A lone arginine supplied the only positive charge in a surface patch that also held three glutamates and several aliphatic side chains. The patch belonged to the target, L-2-amino-thiazoline-4-carboxylic acid hydrolase from a Cytophagales bacterium, and the binder was a nanobody. All structures and binding outcomes here were computed, and none was measured.

Target sequence: MKRLLNQEAIITLPLKFIAEFGRHPRLSVFTAWATRLTARLVYRLVRPQPAHTPQQLAEAWIQMMPARGLGFFTTPEITEKTAYAEIHVHCPLRDTGNVEACYRLMNYDRQLMDKTGGQLVVLESQANSGKPYCRLALRAKGEDISDLVPAHWHTSATV

Starting nanobody: QVQLVESGGGLVQAGGSLRLSCAASGFTGGISNAHWYRQAPGKEREWVAAIFSSGGTTHYADSVKGRFTISRDNAKNTVYLQMNSLKPEDTAVYYCNVLLRIGSSIYREYWGQGTQVTVSA

A model of the two together, with the target as the first chain:
Amino acid sequence: MKRLLNQEAIITLPLKFIAEFGRHPRLSVFTAWATRLTARLVYRLVRPQPAHTPQQLAEAWIQMMPARGLGFFTTPEITEKTAYAEIHVHCPLRDTGNVEACYRLMNYDRQLMDKTGGQLVVLESQANSGKPYCRLALRAKGEDISDLVPAHWHTSATV
Amino acid sequence: QVQLVESGGGLVQAGGSLRLSCAASGFTGGISNAHWYRQAPGKEREWVAAIFSSGGTTHYADSVKGRFTISRDNAKNTVYLQMNSLKPEDTAVYYCNVLLRIGSSIYREYWGQGTQVTVSA
């Protein structure tokens, strides 16, 4: 394990426990509070620069991802308005259909982007897309997102 | 037509060193973030190292930390992986993955074709 893992262990352990609660809609208030608190801590520890462009948002997002397993967090494309990011960590929600749990847990990443100067939409979730990764869109705060379709709006895919 | 060419692989004895290169061409911008991955036969691809554009920050997998160094030369649009104290378990095909600026505000991820590294006991 990396020597810097002390910082990541402080963050990663709470997220593992939060993920177990995120499966349960009755705990949605706790999940929202816990993800917000964890995001505040990580943001203060990483201290990324404020971001105003998609490229800056992608860089800030990557910097706030756990250094352990960092290769599972990629930014495959950046356009004038949007940085696309992907999470390739095997998700416990993969193929469960529980995209609402994914939405609740991703409040962590949404809070990180909000603090940085952006907004985040999950476009594809491992829970219901049939893909081994999640796909995200990052945009500057205040940009129009009406063209983005969040994953949790999708019904379960038929096989 | 973006091209990404990996080189520097080969056969080396345990304890030896190799330097991998990943040279990008066919675009007008620069390299942003870059990673090295490796895949041993019959195993899933694993992440090895990353270098980020902001501040040149580097990160390493625990299995290679202290032995491998990722670096880049922005003038040559090239990313390097210096591999020292090589072990038989480092045997794999090594892939570079780079985020390239291909337009004024457009970036796209590219993968290299892979270069074989073989470490004999």

Numbering runs sequentially along each chain and follows no antibody scheme. The starting design, which had no reliable pose, was the first incumbent, the best design so far on which each mutant was built.

## Y107->N

Against the incumbent, Y107->N in CDR3 likely lost on binding. It replaced an aromatic ring with a small amide, but neither design docked convincingly, so contacts could not explain the loss.

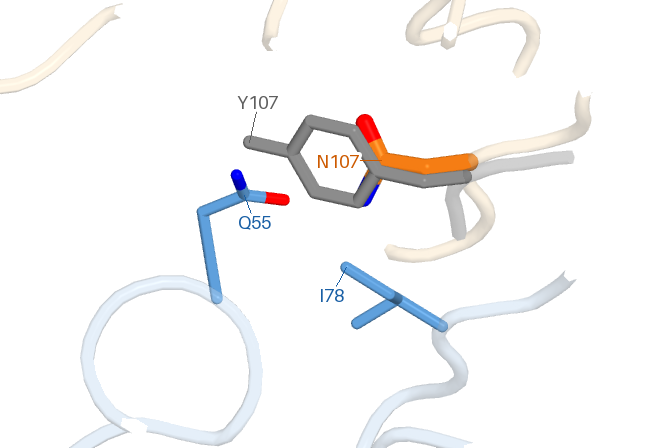
Y107->N near target Q55 and I78, with the old side chain gray, the new one orange and target residues blue. Throughout, dashed lines are the polar contacts of just the one model drawn; the text follows the consensus of the predictions, so the two can differ.

## I106->R

For I106->R in CDR3, the predicted consequence was a large gain, and the mutant became the incumbent. A credible pose emerged, with the arginine resting against target T79. A long, positive side chain plausibly suited a loop bearing target E77 and E80, although it formed no salt bridge.

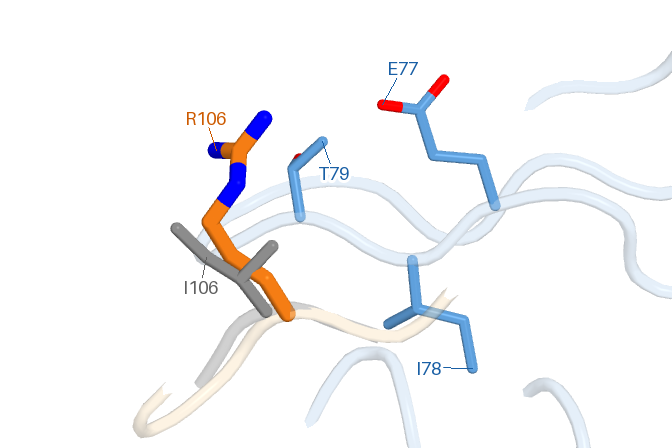
I106->R beside target E77, I78 and T79.

## S105->G

The computed verdict on S105->G in CDR3 was improved binding, and it was carried forward. Serine had packed against target E80, whereas glycine only grazed I78, T79 and E80. The gain may have come from a backbone freer to settle along this target loop.

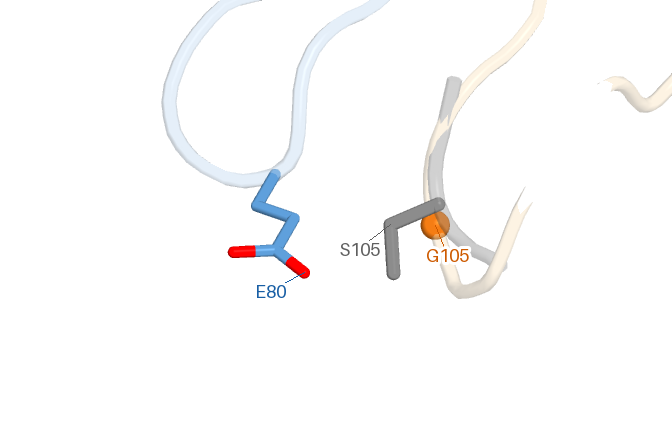
S105->G beside target E80.

## Y107->F

When Y107->F entered CDR3, predicted affinity fell. Phenylalanine preserved both the packing against target Q55 and I78 and the main-chain hydrogen bond to I78. The missing hydroxyl may have suited the polar surroundings of Q55, but no lost contact confirmed this.

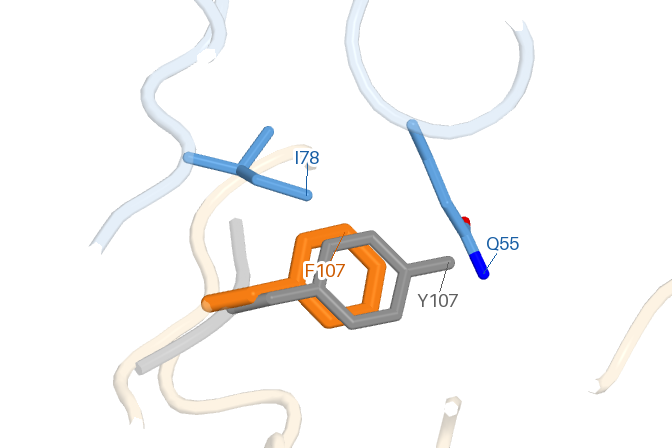
Y107->F with target Q55 and I78.

## L100->V and R101->Q

Together, L100->V and R101->Q in CDR3 likely beat the incumbent on binding, and both were kept. Neither position held a lasting contact with the target, before or after. A smaller aliphatic group and one less charge may have altered the loop's shape, but the two effects could not be separated.

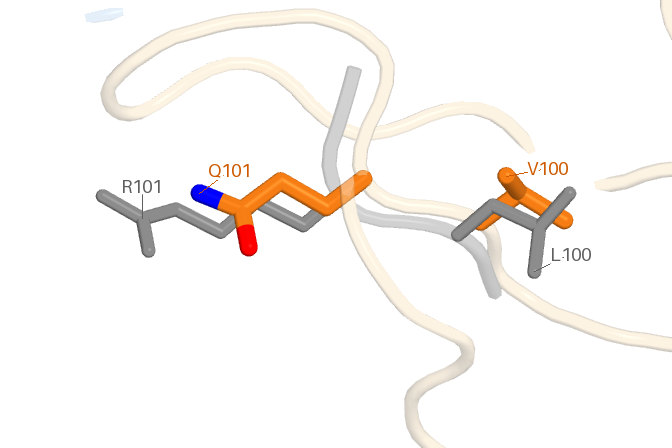
L100->V and R101->Q, with no target residue close enough to draw.

## S104->G

S104->G in CDR3 made no real difference to predicted binding and was not retained. The serine's faint touch on target E80 disappeared. Elsewhere, binder R106 gained packing against E80, while binder S53 lost a hydrogen bond to target E59, changes that may have offset each other.

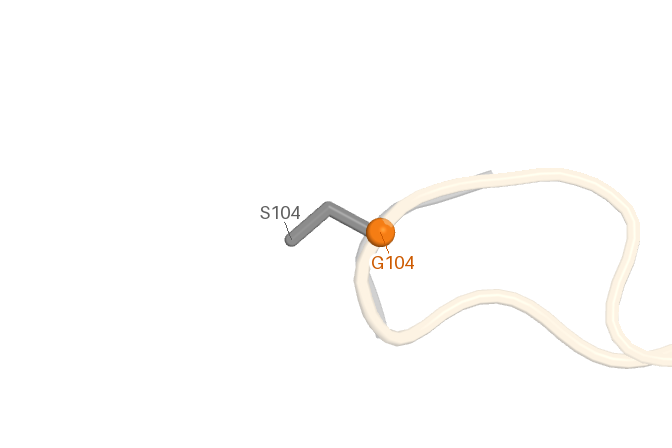
S104->G, with no target residue within drawing range.

## E109->D

The modelled verdict on E109->D in CDR3 was reduced binding. Aspartate, shorter by a methylene, kept the packing and backbone hydrogen bond with target P76. Binder R106 even gained packing on target E80, and binder Y107 a hydrogen bond to target Q55, so the contacts left the loss unexplained.

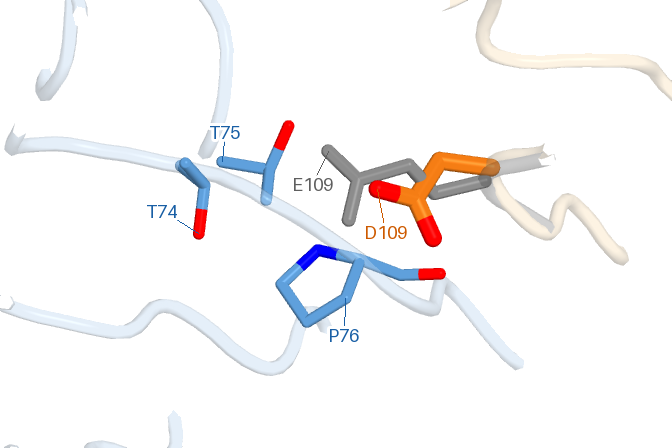
E109->D beside target T74, T75 and P76.

## G105->I and E109->F

With G105->I and E109->F in CDR3, predicted affinity fell steeply, and the nanobody docked differently. Position 105 left target residues 78 to 80, packing on L45 and making a backbone hydrogen bond to R68. Position 109 abandoned target P76 for packing on E59 and I62 and a backbone hydrogen bond to Q49. The added hydrophobic bulk probably disrupted the original pairing of loops, though neither substitution could be blamed individually.

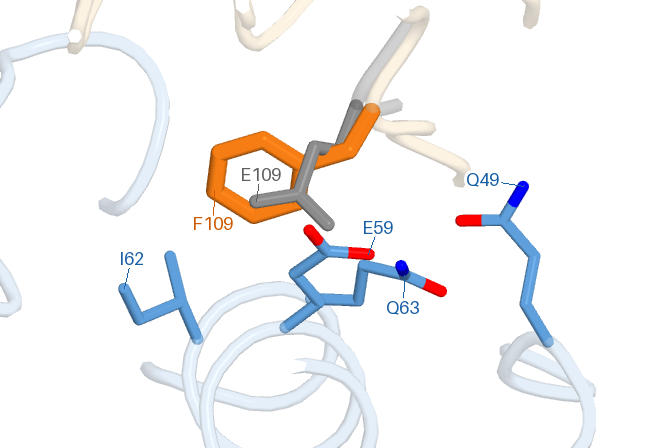
E109->F near target Q49, E59, I62 and Q63, with the old binder laid onto the new pose.

## R106->Y

Against the incumbent, R106->Y in CDR3 likely lost by a wide margin. Arginine had by then only brushed target I78, T79 and E80, while tyrosine packed on E77, I78 and T79 and hydrogen-bonded to E77. Closer contact was no help. Since isoleucine had also fared poorly here, positive charge near the acidic loop seemed to be what mattered.

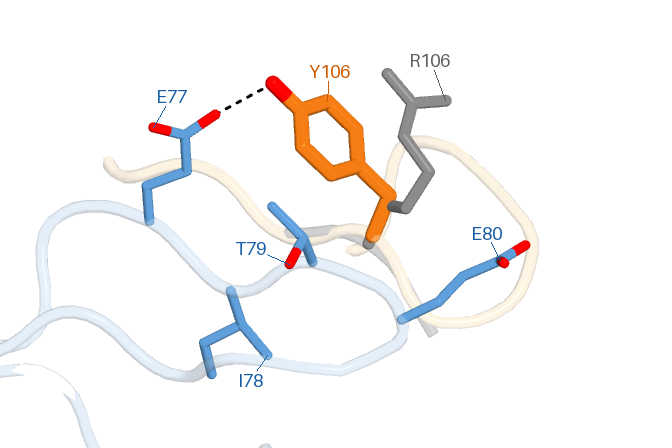
R106->Y alongside target E77, I78, T79 and E80.

## F52->M and R108->A

The predicted consequence of F52->M in CDR2 with R108->A in CDR3 was a large loss, and no reliable pose remained. The phenylalanine had lain against target I62, Q63 and L70, and the arginine had formed a salt bridge with target E77. Removing either the flat nonpolar ring or the charge pair might have been responsible.

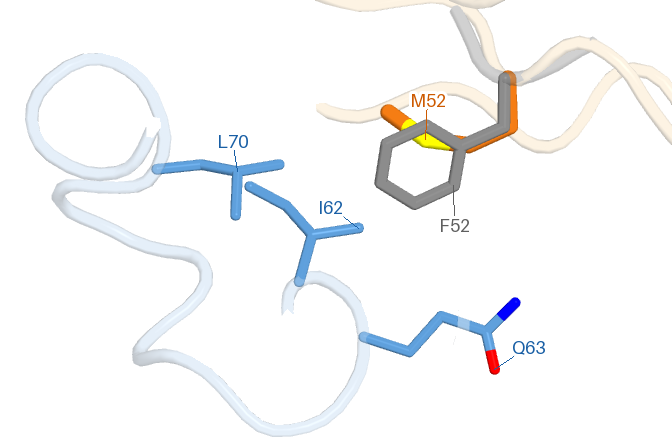
F52->M near target I62, Q63 and L70, with the mutant laid onto the earlier pose.

## S54->G

The computed verdict on S54->G in CDR2 was greatly reduced binding. Serine had lightly touched target E59, whereas glycine made no persistent contact, and a new hydrogen bond from binder Y107 to target Q55 did not compensate. The loss exceeded what so faint a contact suggested. Perhaps the hydroxyl suited the carboxylate, or glycine loosened CDR2.

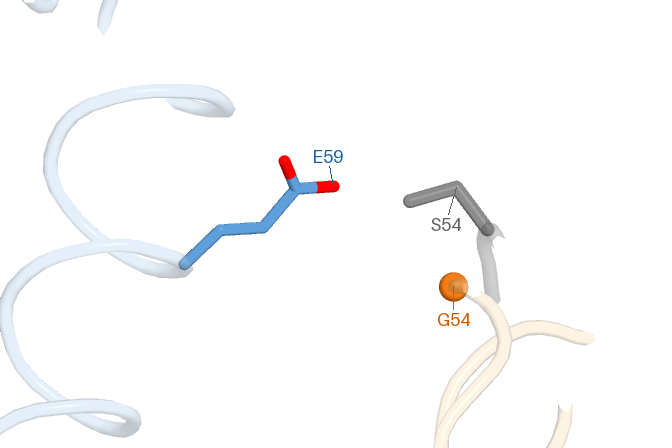
S54->G beside target E59.

## H59->F and S104->Y

When H59->F in CDR2 and S104->Y in CDR3 went in together, predicted affinity dropped sharply. Phenylalanine kept the histidine's packing on target L70 and added Q63, while tyrosine, like serine, merely skimmed target E80. Binder S32 gained a hydrogen bond to target Q55, but binder F52 lost its packing on L70, and binder W47 its backbone hydrogen bond to target Q7. Crowding around L70 was a plausible cause, although the substitutions were not tested separately.

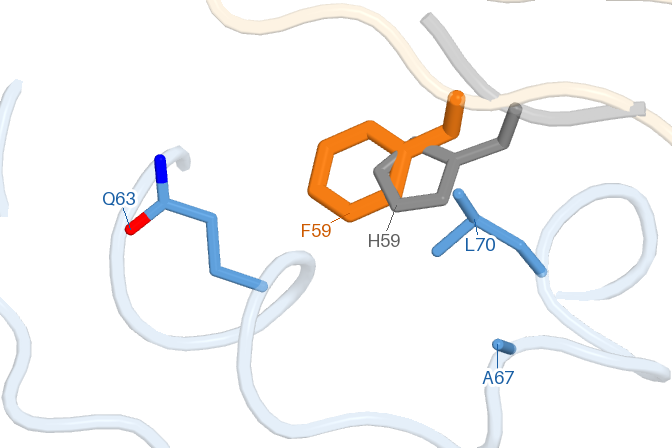
H59->F with target Q63, A67 and L70.

## A50->I

A50->I in CDR2 likely won on binding and produced the new incumbent. Alanine had just reached target L70. Isoleucine lightly touched both I62 and L70, and binder H59 gained packing on target A67. The larger aliphatic group probably filled spare room beside this hydrophobic patch.

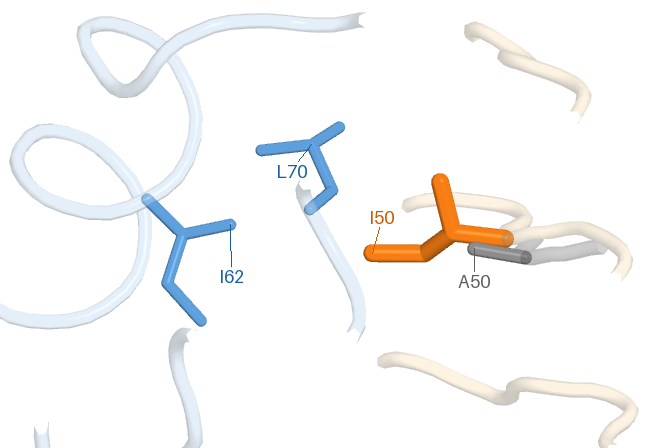
A50->I facing target I62 and L70.

## S32->A

S32->A in CDR1 had no appreciable consequence for predicted binding and was set aside. Both residues only grazed target Q55, suggesting that the hydroxyl was dispensable. Binder W47 gained packing on target Q7, and binder S53 a backbone hydrogen bond to target E59, without evident benefit.

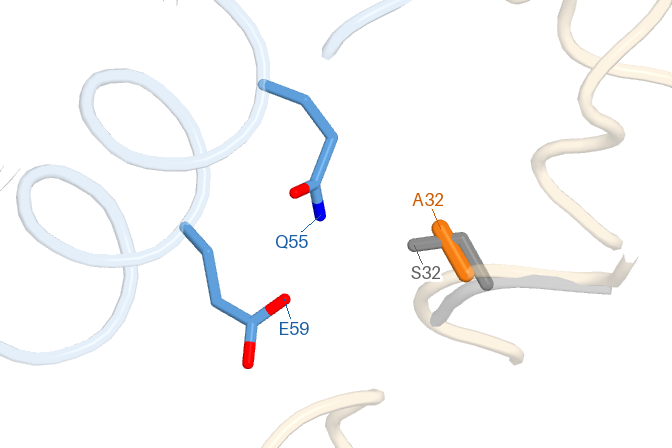
S32->A near target Q55 and E59.

## S53->Y

The modelled verdict on S53->Y in CDR2 was essentially unchanged binding, so the incumbent stayed. Tyrosine touched target Q55 and E59 as lightly as serine had, suggesting that the ring found room but little to grip.

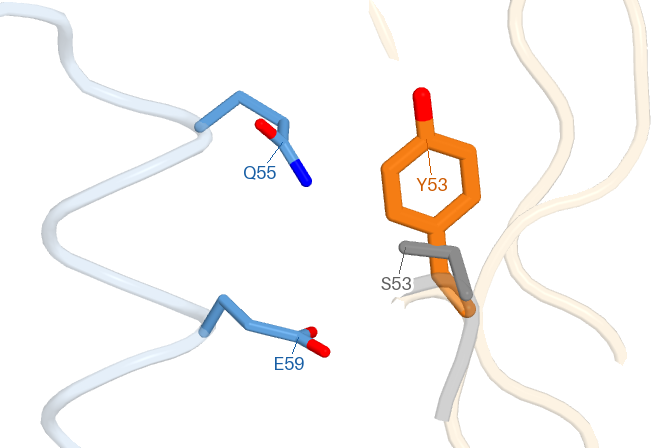
S53->Y near target Q55 and E59.

## S104->R

With S104->R in CDR3, predicted affinity held, and the substitution was not adopted. Arginine, like serine, just brushed target E80 and made no salt bridge, while binder W47 gained packing on target Q7. Nearness to an acidic residue was evidently not enough to make a positive charge useful.

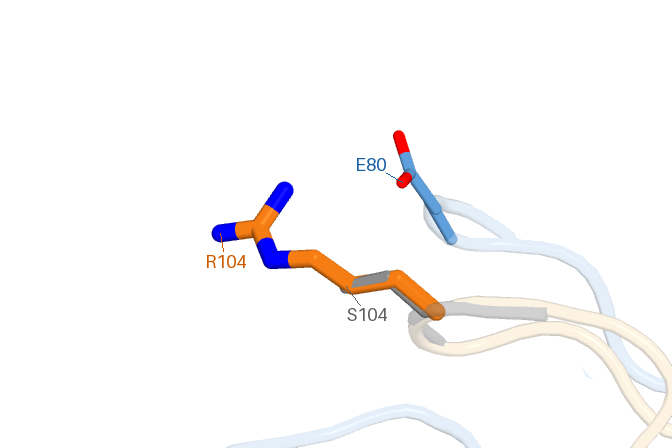
S104->R beside target E80.

## G105->E

Against the incumbent, G105->E in CDR3 likely tied on binding, and glycine stayed. Glutamate packed against target E80 in place of the main-chain hydrogen bond that glycine made to it in this incumbent. The exchange appeared even despite the like charges, so glycine was not the only workable residue.

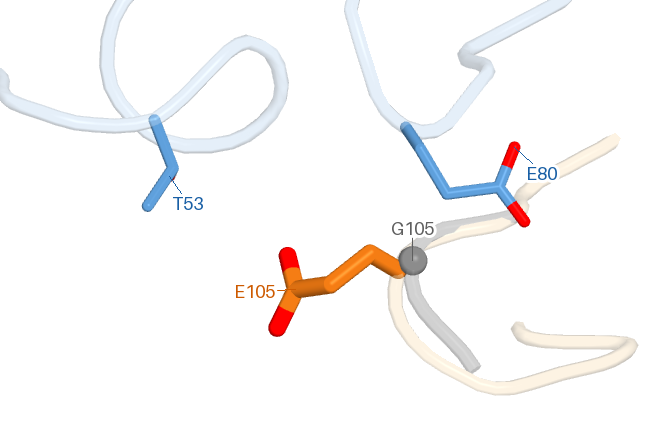
G105->E near target T53 and E80.

## The resulting design

The best design overall was the incumbent established by A50->I, which also carried L100->V, R101->Q, S105->G and I106->R. It had a confidently modelled interface and far better predicted binding than the start.

Final nanobody: QVQLVESGGGLVQAGGSLRLSCAASGFTGGISNAHWYRQAPGKEREWVAIIFSSGGTTHYADSVKGRFTISRDNAKNTVYLQMNSLKPEDTAVYYCNVLVQIGSGRYREYWGQGTQVTVSA

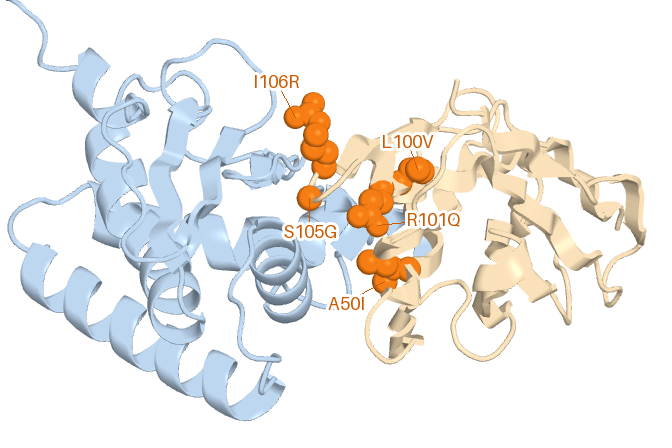
The final complex, with the target pale blue, the binder pale orange and side chains that differ from the start as orange spheres.

## What the target favored

The predictions favored a CDR3 lying along the target's acidic loop, with the main chain of binder G105, Y107 and E109 hydrogen-bonded to target E80, I78 and P76, respectively. They preferred arginine at binder 106, tyrosine at 107 and glutamate at 109, with glycine or glutamate at 105. Binder R108 supplied a salt bridge to target E77.

Around target I62 and L70, the predictions favored nonpolar cover from binder I50 and the rings of W47, F52 and H59. Polar contacts bordered this patch: binder S54 hydrogen-bonded to target E59, framework Y37 to the backbone of target G71, and W47, through a backbone bond, to target Q7. Framework D62 paired with the site's lone arginine, target R68.

Binder positions 32, 53 and 104 tolerated the single substitutions tried. The models argued against glycine at 54, tyrosine at 106, asparagine or phenylalanine at 107, and aspartate at 109. They also disfavored, as pairs, hydrophobic bulk at 105 and 109, new aromatics at 59 and 104, and the loss of F52 and R108.